# Side-chain swaps in a minibinder against a Marinilactibacillus MarR regulator

## The covered surface

The binder covered a largely helical surface of a MarR-family DNA-binding transcriptional regulator from Marinilactibacillus, where aromatic and aliphatic side chains lay beside polar loops. All structures and binding outcomes here were computed, not measured.

Target sequence: MDPRGTIGFELRELSILLIRYIEKEKAINNLEDIQSLQAWTLGYLYKNQHKTIFQKDIEREFSIRKSTTSNLVKRMKKNGFIEEKKGTQSDKRLKQLVLTEKAIAQIQAFKPYVHRLEEKITENINPQEIEQFKETLAKIKANLSC

Starting binder, 69 residues: GEDESGELSEGELALILMLLSGDPERDLIAEILELNPDDDDEEQREEAERAAEKIVRWAERAWREEYGQ

Modelled complex:
């Protein structure tokens, strides 16, 4: 079997091309690299801005230990992504974790980049072919998840 | 073009976070090692695996909400 025509080989090659394209665009647009746990913690805080979030909520969300979470929060504060807000309830010593304007701006700066990336990937491809491709990808993902 | 400021969908947010984080599996292990340098490597690997599972489940839920009917 010629591996160059196999679905597995094509998927790996596409992944490499996509990663390299993304890294090039991030460098051109001066987008900061963020470590994985920090990035997903930012997302958690972003989608939960309407709630009061404490460190213990992060511990539960990601099933990480208190020591790990405390050091994560310290690093995110040092990086300017979060700040602590004093409580306004009966226990004024509780500290809410909130996103800074810098963190919100950085997350939102990716929105047009995500849209341009999708446009680049689908450039000059019939929309019906793209929809069929997405359906086929869903089937392949289902085969690999079991 | 104009920045599309405003509320992000769950799918947009999940994709942004995936792009921000780079290689998530290796980065999580290294990141947790840096956060707890005195800990046993086995505990840190298990911690990273739990965090990775939570992230994957979150991303899967965000995908379903984009296509949800």
């Amino acid at each position: 079997m010629d591996p160059r025509g196999t679905i597995g080989f094509e998927l790996r090659e596409l992944s490499i091309l996509l990663i390299r394209y993304i890294e090039k665009e991030k460098a051109i647009n001066n987008l900061e690299d963020i470590q994985s746990l920090q990035a997903w913690t930012l997302g958690y805080l972003y989608k939960n801005q309407h709630k009061t979030i404490f460190q213990k909520d992060i511990e539960r969300e990601f099933s990480i230990r208190k020591s790990t979470t405390s050091n994560l929060v310290k690093r995110m504060k040092k990086n300017g992504f979060i700040e602590e807000k004093k409580g306004t309830q009966s226990d004024k010593r509780l500290k809410q974790l909130v996103l800074t304007e810098k963190a919100i701006a950085q997350i939102q700066a990716f929105k047009p980049y995500v849209h341009r990336l999708e446009e680049k990937i689908t450039e000059n491809i019939n929309p019906q072919e793209i929809e069929q491709f997405k359906e086929t990808l869903a089937k392949i993902k289902a085969n690999l998840s079991c | 073009g104009e920045d599309e400021s405003g509320e992000l969908s769950e799918g947009e947010l999940a994709l942004i976070l995936m792009l921000l984080s780079g290689d998530p599996e290796r980065d999580l292990i290294a990141e947790i090692l840096e956060l707890n340098p005195d800990d046993d490597d086995e505990e840190q690997r298990e911690e990273a695996e739990r965090a990775a599972e939570k992230i994957v489940r979150w991303a899967e839920r965000a995908w379903r909400e984009e296509y949800g009917q």

The binder's first helix lay across target W40, G43, Y46, F110 and V114. Its second ran past target Q35 to Q38 toward N71 and R75, and its third met target W40 and the stretch from E61 to T68. Each round altered the current lead, initially the starting binder, and was compared with it.

## Polar positions on helices 3 and 2

Round 1 made the swap K54E in helix 3, where the lysine had rested against target E61, F62 and S63. With this swap, the binder was predicted to bind about equally well, and the lead was unchanged. The glutamate kept the F62 contact and hydrogen-bonded to S63, suggesting that the sign of the charge mattered little here.

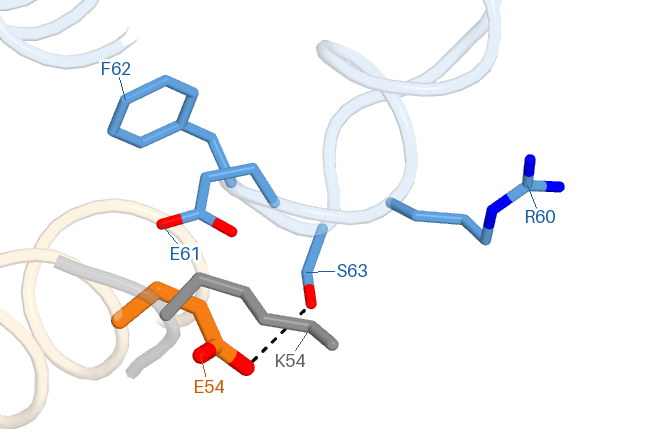
Binder K54E beside target R60, E61, F62 and S63, with the old side chain gray, the new one orange and target residues blue. The close-ups each come from a single predicted structure, whose polar contacts are dashed; the description keeps to bonds found in a majority of the models.

Round 2 introduced D27M in helix 2, at an aspartate that only grazed target S36. The variant was a weaker predicted binder than the current lead and was dropped. Methionine made no closer contact, and binder S21 lost its backbone hydrogen bond to S36. A hydrophobic side chain may have had little to bury itself against at this polar edge.

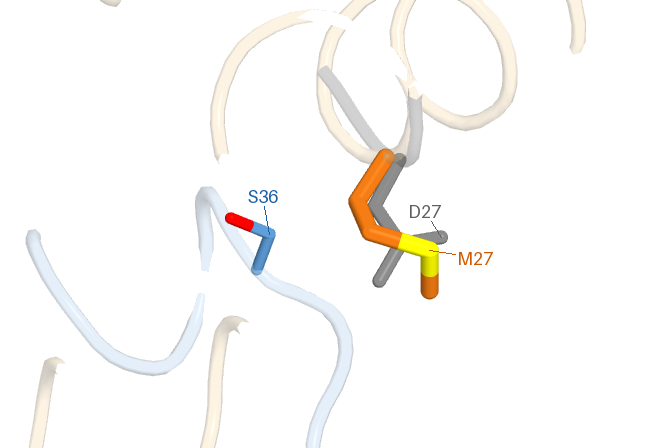
Binder D27M beside target S36.

## Helix 1 and the loop after it

Round 3 tested M18W, replacing a methionine that lay against target W40. The result was a large predicted gain in binding, and the variant became the current lead. Tryptophan also met W40, plausibly offering it a broader, more rigid surface. Nearby, binder L20 gained contact with target K26 and L31 and a backbone hydrogen bond to K26, so improved seating of the helix may have contributed, although some contacts elsewhere were lost.

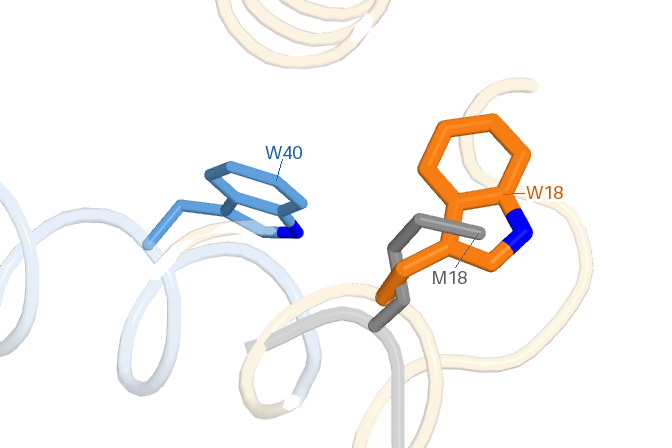
Binder M18W beside target W40.

Round 4 placed L15E at a leucine touching target V114. According to the prediction, it bound much like the current lead, and it was not kept. Glutamate still reached V114, while binder L20 lost its packing against target K26 and L31. Tolerance of a charge suggested that position 15 was partly exposed.

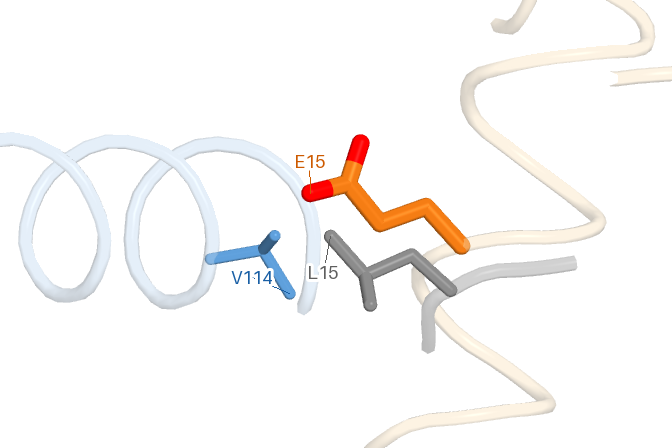
Binder L15E beside target V114.

Round 5 made S21T in the loop after helix 1, where serine touched target S36 and hydrogen-bonded to target W40. Modelled binding was tighter, and the swap was carried forward. Threonine preserved both interactions, and binder A59 came into contact with W40. The added methyl group may have steadied the loop while leaving the hydroxyl available.

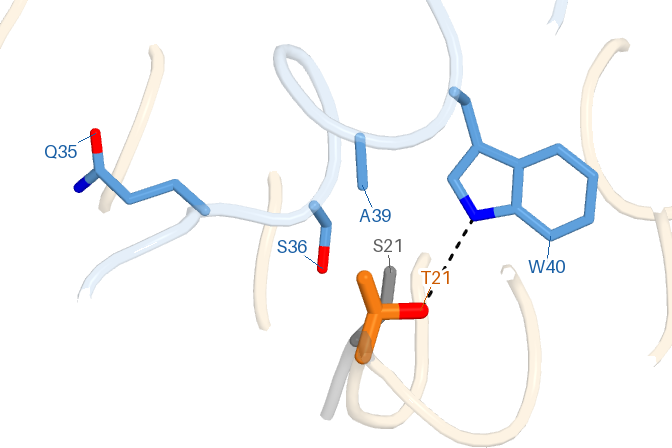
Binder S21T among target Q35, S36, A39 and W40.

## Helix 2 and the start of helix 1

Round 6 combined E10Y and L35A. Binder E10 had been at the margin of target K47, while L35 lay against target N71 and L72 and made a backbone hydrogen bond to N71. With both swaps, predicted binding was far worse, and neither was kept. Tyrosine leaned on K47. Alanine retained the hydrogen bond and touched target T68 but lost the leucine's packing. Either that loss or the removal of an acid near K47 could have been responsible.

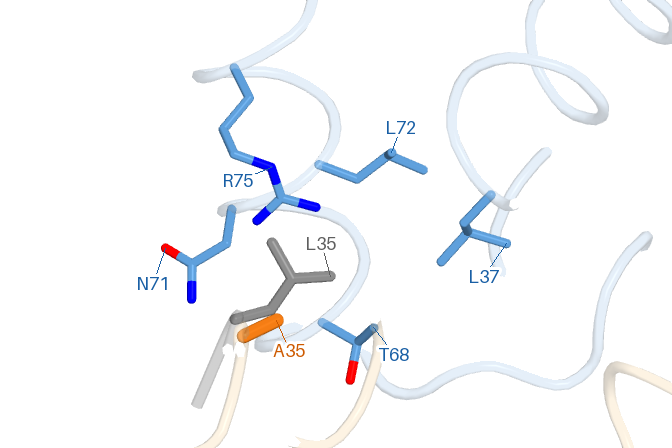
Binder L35A among target L37, T68, N71, L72 and R75.

Round 7 paired E10I, again beside target K47, with E31I. Binder E31 had touched target Q35 and L37 and hydrogen-bonded to the backbone of target S36, L37 and Q38. The pair gave a far weaker predicted binder and was discarded. I10 contacted K47, and I31 kept the packing but could form none of those hydrogen bonds. The glutamate had probably capped exposed amide groups at the start of a target helix, though this round could not separate the two swaps.

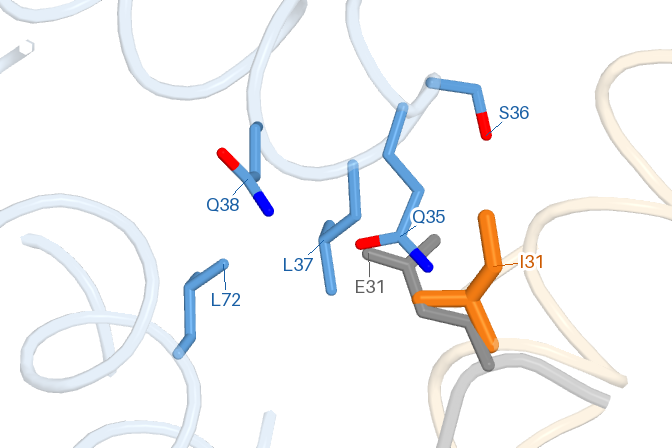
Binder E31I beside target Q35 to Q38 and L72.

## The face of helix 1 over target G43

Round 8 examined L13I, at a leucine seated against target G43 and Y46. The outcome was a large loss in predicted binding, so leucine stayed. Isoleucine touched both residues and also target K47, but binder I16 lost target I107 and binder L17 lost G43. Branching closer to the backbone may have displaced the helix from the shallow surface over the glycine.

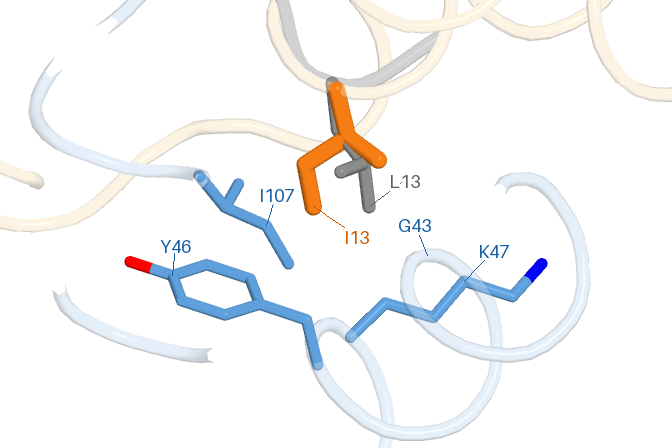
Binder L13I among target G43, Y46, K47 and I107.

Round 9 introduced L17A, where leucine spanned target A39, W40 and G43. The prediction put this variant far below the current lead, and it was set aside. Alanine reached A39 and W40 but not G43, and binder T21 lost its hydrogen bond to W40. Because glycine has no side chain, the binder probably had to supply the bulk that filled this space.

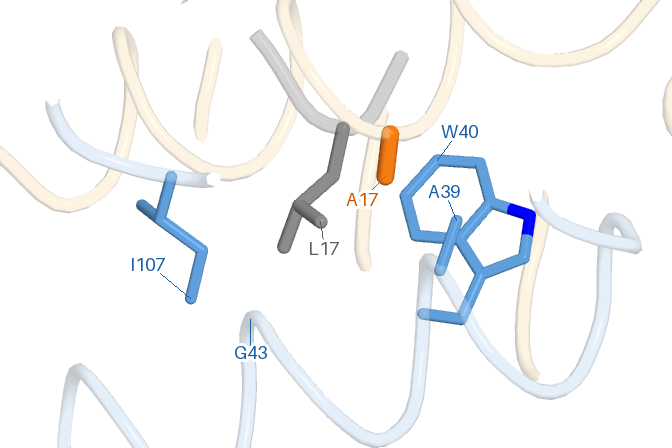
Binder L17A among target A39, W40, G43 and I107.

## The flanks near target V114, R65 and S36

Round 10 combined L15H, at the leucine touching target V114, with Q44N, at a helix 3 glutamine that just brushed target R65. Computed binding was tighter, and both swaps entered the current lead. Histidine maintained the V114 contact, and asparagine hydrogen-bonded to R65. That bond offered a plausible explanation, but neither swap was tested alone.

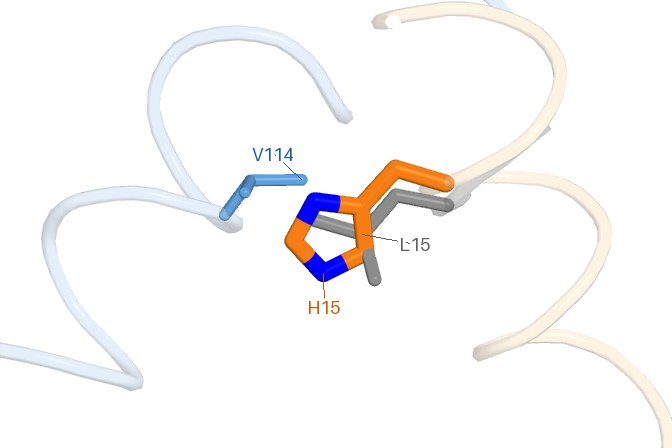
Binder L15H beside target V114.

Round 11 made D27E, at an aspartate that by then rested against target S36. With the longer acid, the binder was expected to bind about as well, and aspartate was retained. Glutamate kept the S36 contact. Together with the methionine result, this suggested that the site preferred an acidic or polar group without being strict about length.

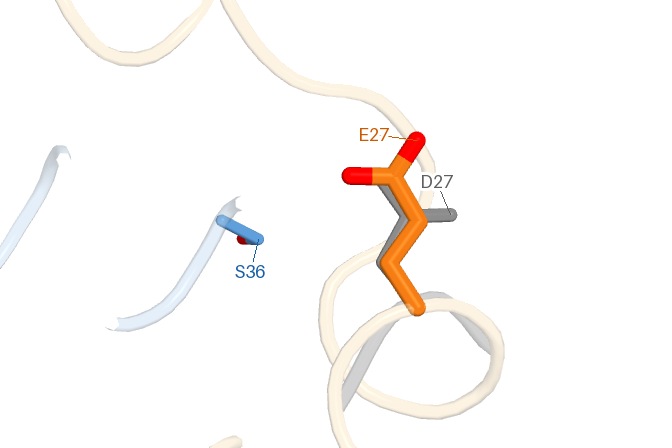
Binder D27E beside target S36.

## Helices 2 and 3 from target Q35 to T68

Round 12 tested E31A alone, removing the glutamate that bonded to the backbone of target S36 to Q38 and touched Q35 and L37. This variant was a weaker predicted binder and was not kept. Alanine lost the hydrogen bonds and retained only marginal contact with L37. The isolated swap supported a real contribution from the glutamate, likely through helix capping.

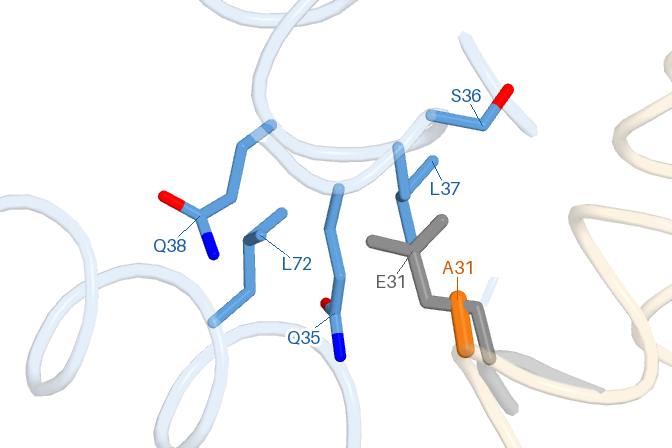
Binder E31A beside target Q35 to Q38 and L72.

Round 13 placed A51R in helix 3, where alanine lay just within reach of target F62 and I64. The result was a large predicted loss, and the swap was rejected. The complex could not be modelled with confidence, so no new contacts could be assigned. A long, charged side chain may not have fitted beside these hydrophobic residues, but that remained conjecture.

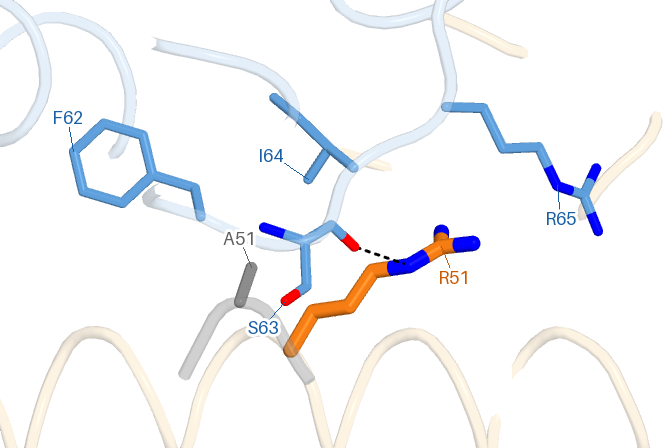
Binder A51R beside target F62, S63, I64 and R65.

Round 14 joined L13F, at the leucine over target G43 and Y46, with E31Q, at the glutamate bonded to the target's S36 to Q38 backbone. By the prediction, binding was far worse, and both were dropped. Phenylalanine touched Y46 and target I107 but left G43. Glutamine hydrogen-bonded to S36 and to the backbone of L37, but no longer to Q38. A poorly fitting ring, a weaker neutral cap, or both could have explained the loss.

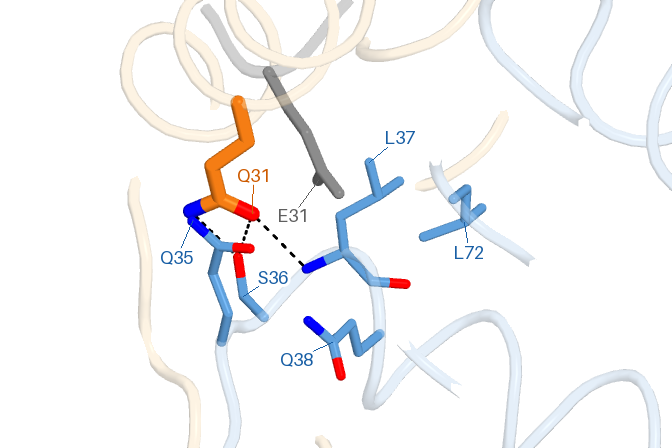
Binder E31Q beside target Q35 to Q38 and L72.

Round 15 made I32Y in helix 2, where isoleucine lightly touched target L37 and T68. Modelled binding was looser, and isoleucine stayed. Tyrosine made fuller contact with both and reached target I64, yet binder L8, I16 and L20 lost contacts with target Q108, I107 and K26, respectively. The larger ring may have shifted the binder at the expense of the helix 1 side.

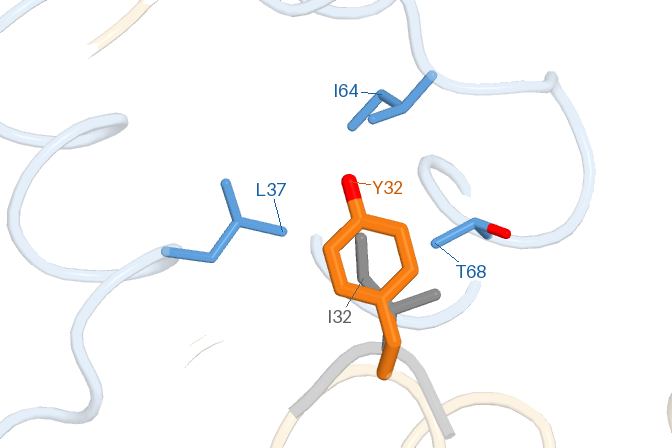
Binder I32Y among target L37, I64 and T68.

## Aliphatic positions on helices 1 and 3

Round 16 combined L13H and I16T. The leucine had covered target G43 and Y46, and the isoleucine target I107 and F110. With these swaps, the binder was predicted to bind far worse, and neither was adopted. Histidine touched G43 and hydrogen-bonded to its backbone but lost Y46, while threonine met F110 and target V114 but lost I107. Binder L8 also let go of Y46 and target Q108. Polar groups probably suited this hydrophobic patch poorly, although each swap's share was unresolved.

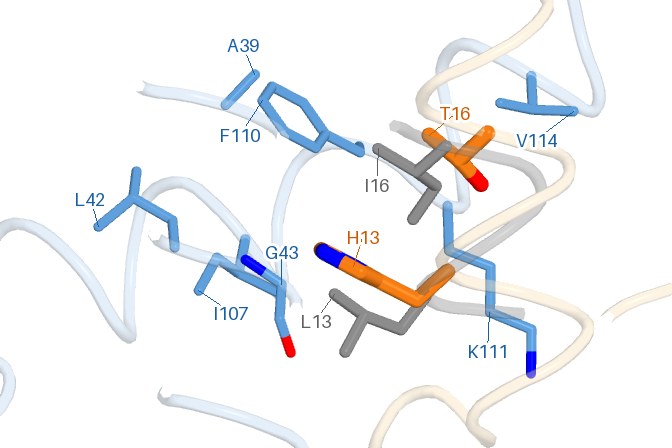
Binder L13H and I16T among target A39, G43, I107, F110 and V114.

Round 17 introduced I55V in helix 3, at an isoleucine against target W40 and F62. The variant was a comparable predicted binder, and the current lead stood. Valine kept both contacts, suggesting that the smaller branched side chain was sufficient.

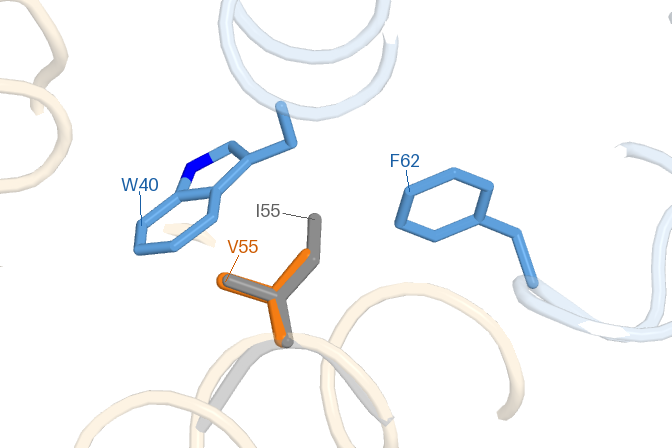
Binder I55V beside target W40 and F62.

## What this surface asks of a binder

The best design was the lead from round 10, carrying L15H, M18W, S21T and Q44N. It was predicted to bind far better than the starting binder, with a confidently modelled interface.

Final binder: GEDESGELSEGELAHILWLLTGDPERDLIAEILELNPDDDDEENREEAERAAEKIVRWAERAWREEYGQ

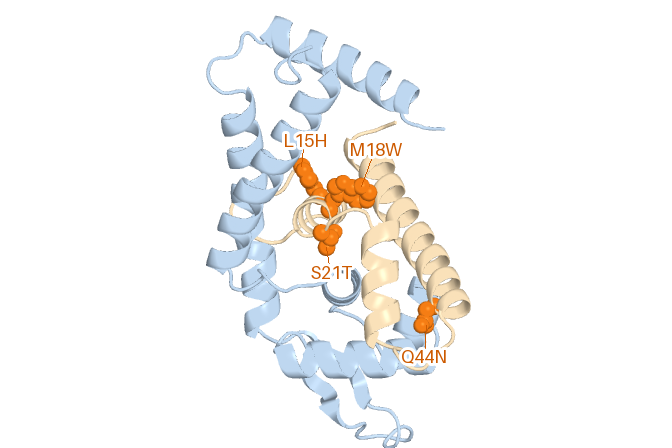
The final complex, with the target pale blue, the binder pale orange and side chains that differ from the start shown as orange spheres.

The predictions favored hydrophobic coverage of target W40, G43 and Y46. This meant leucine at binder positions 13 and 17, tryptophan at 18, and threonine at 21, whose hydroxyl could bond to W40. Isoleucine and valine served equally at 55. Binder I16, L35 and W58 provided further packing, although none was changed alone.

At the polar edges, the predictions favored glutamate at binder position 31 for the target's S36 to Q38 backbone and an acid at 27. In the final model, binder D39, E43, N44 and E47 surrounded target R65, and binder E10, E12 and E34 paired with target K47, K111 and R75, respectively, though these pairings were not tested individually. Binder positions 15 and 54 tolerated glutamate.

The predictions argued against reshaping binder L13, shortening L17, removing the carboxylate at 31, and placing methionine at 27, tyrosine at 32 or arginine at 51. Added local contact did not ensure better predicted binding, particularly when helix 1 lost contacts in exchange.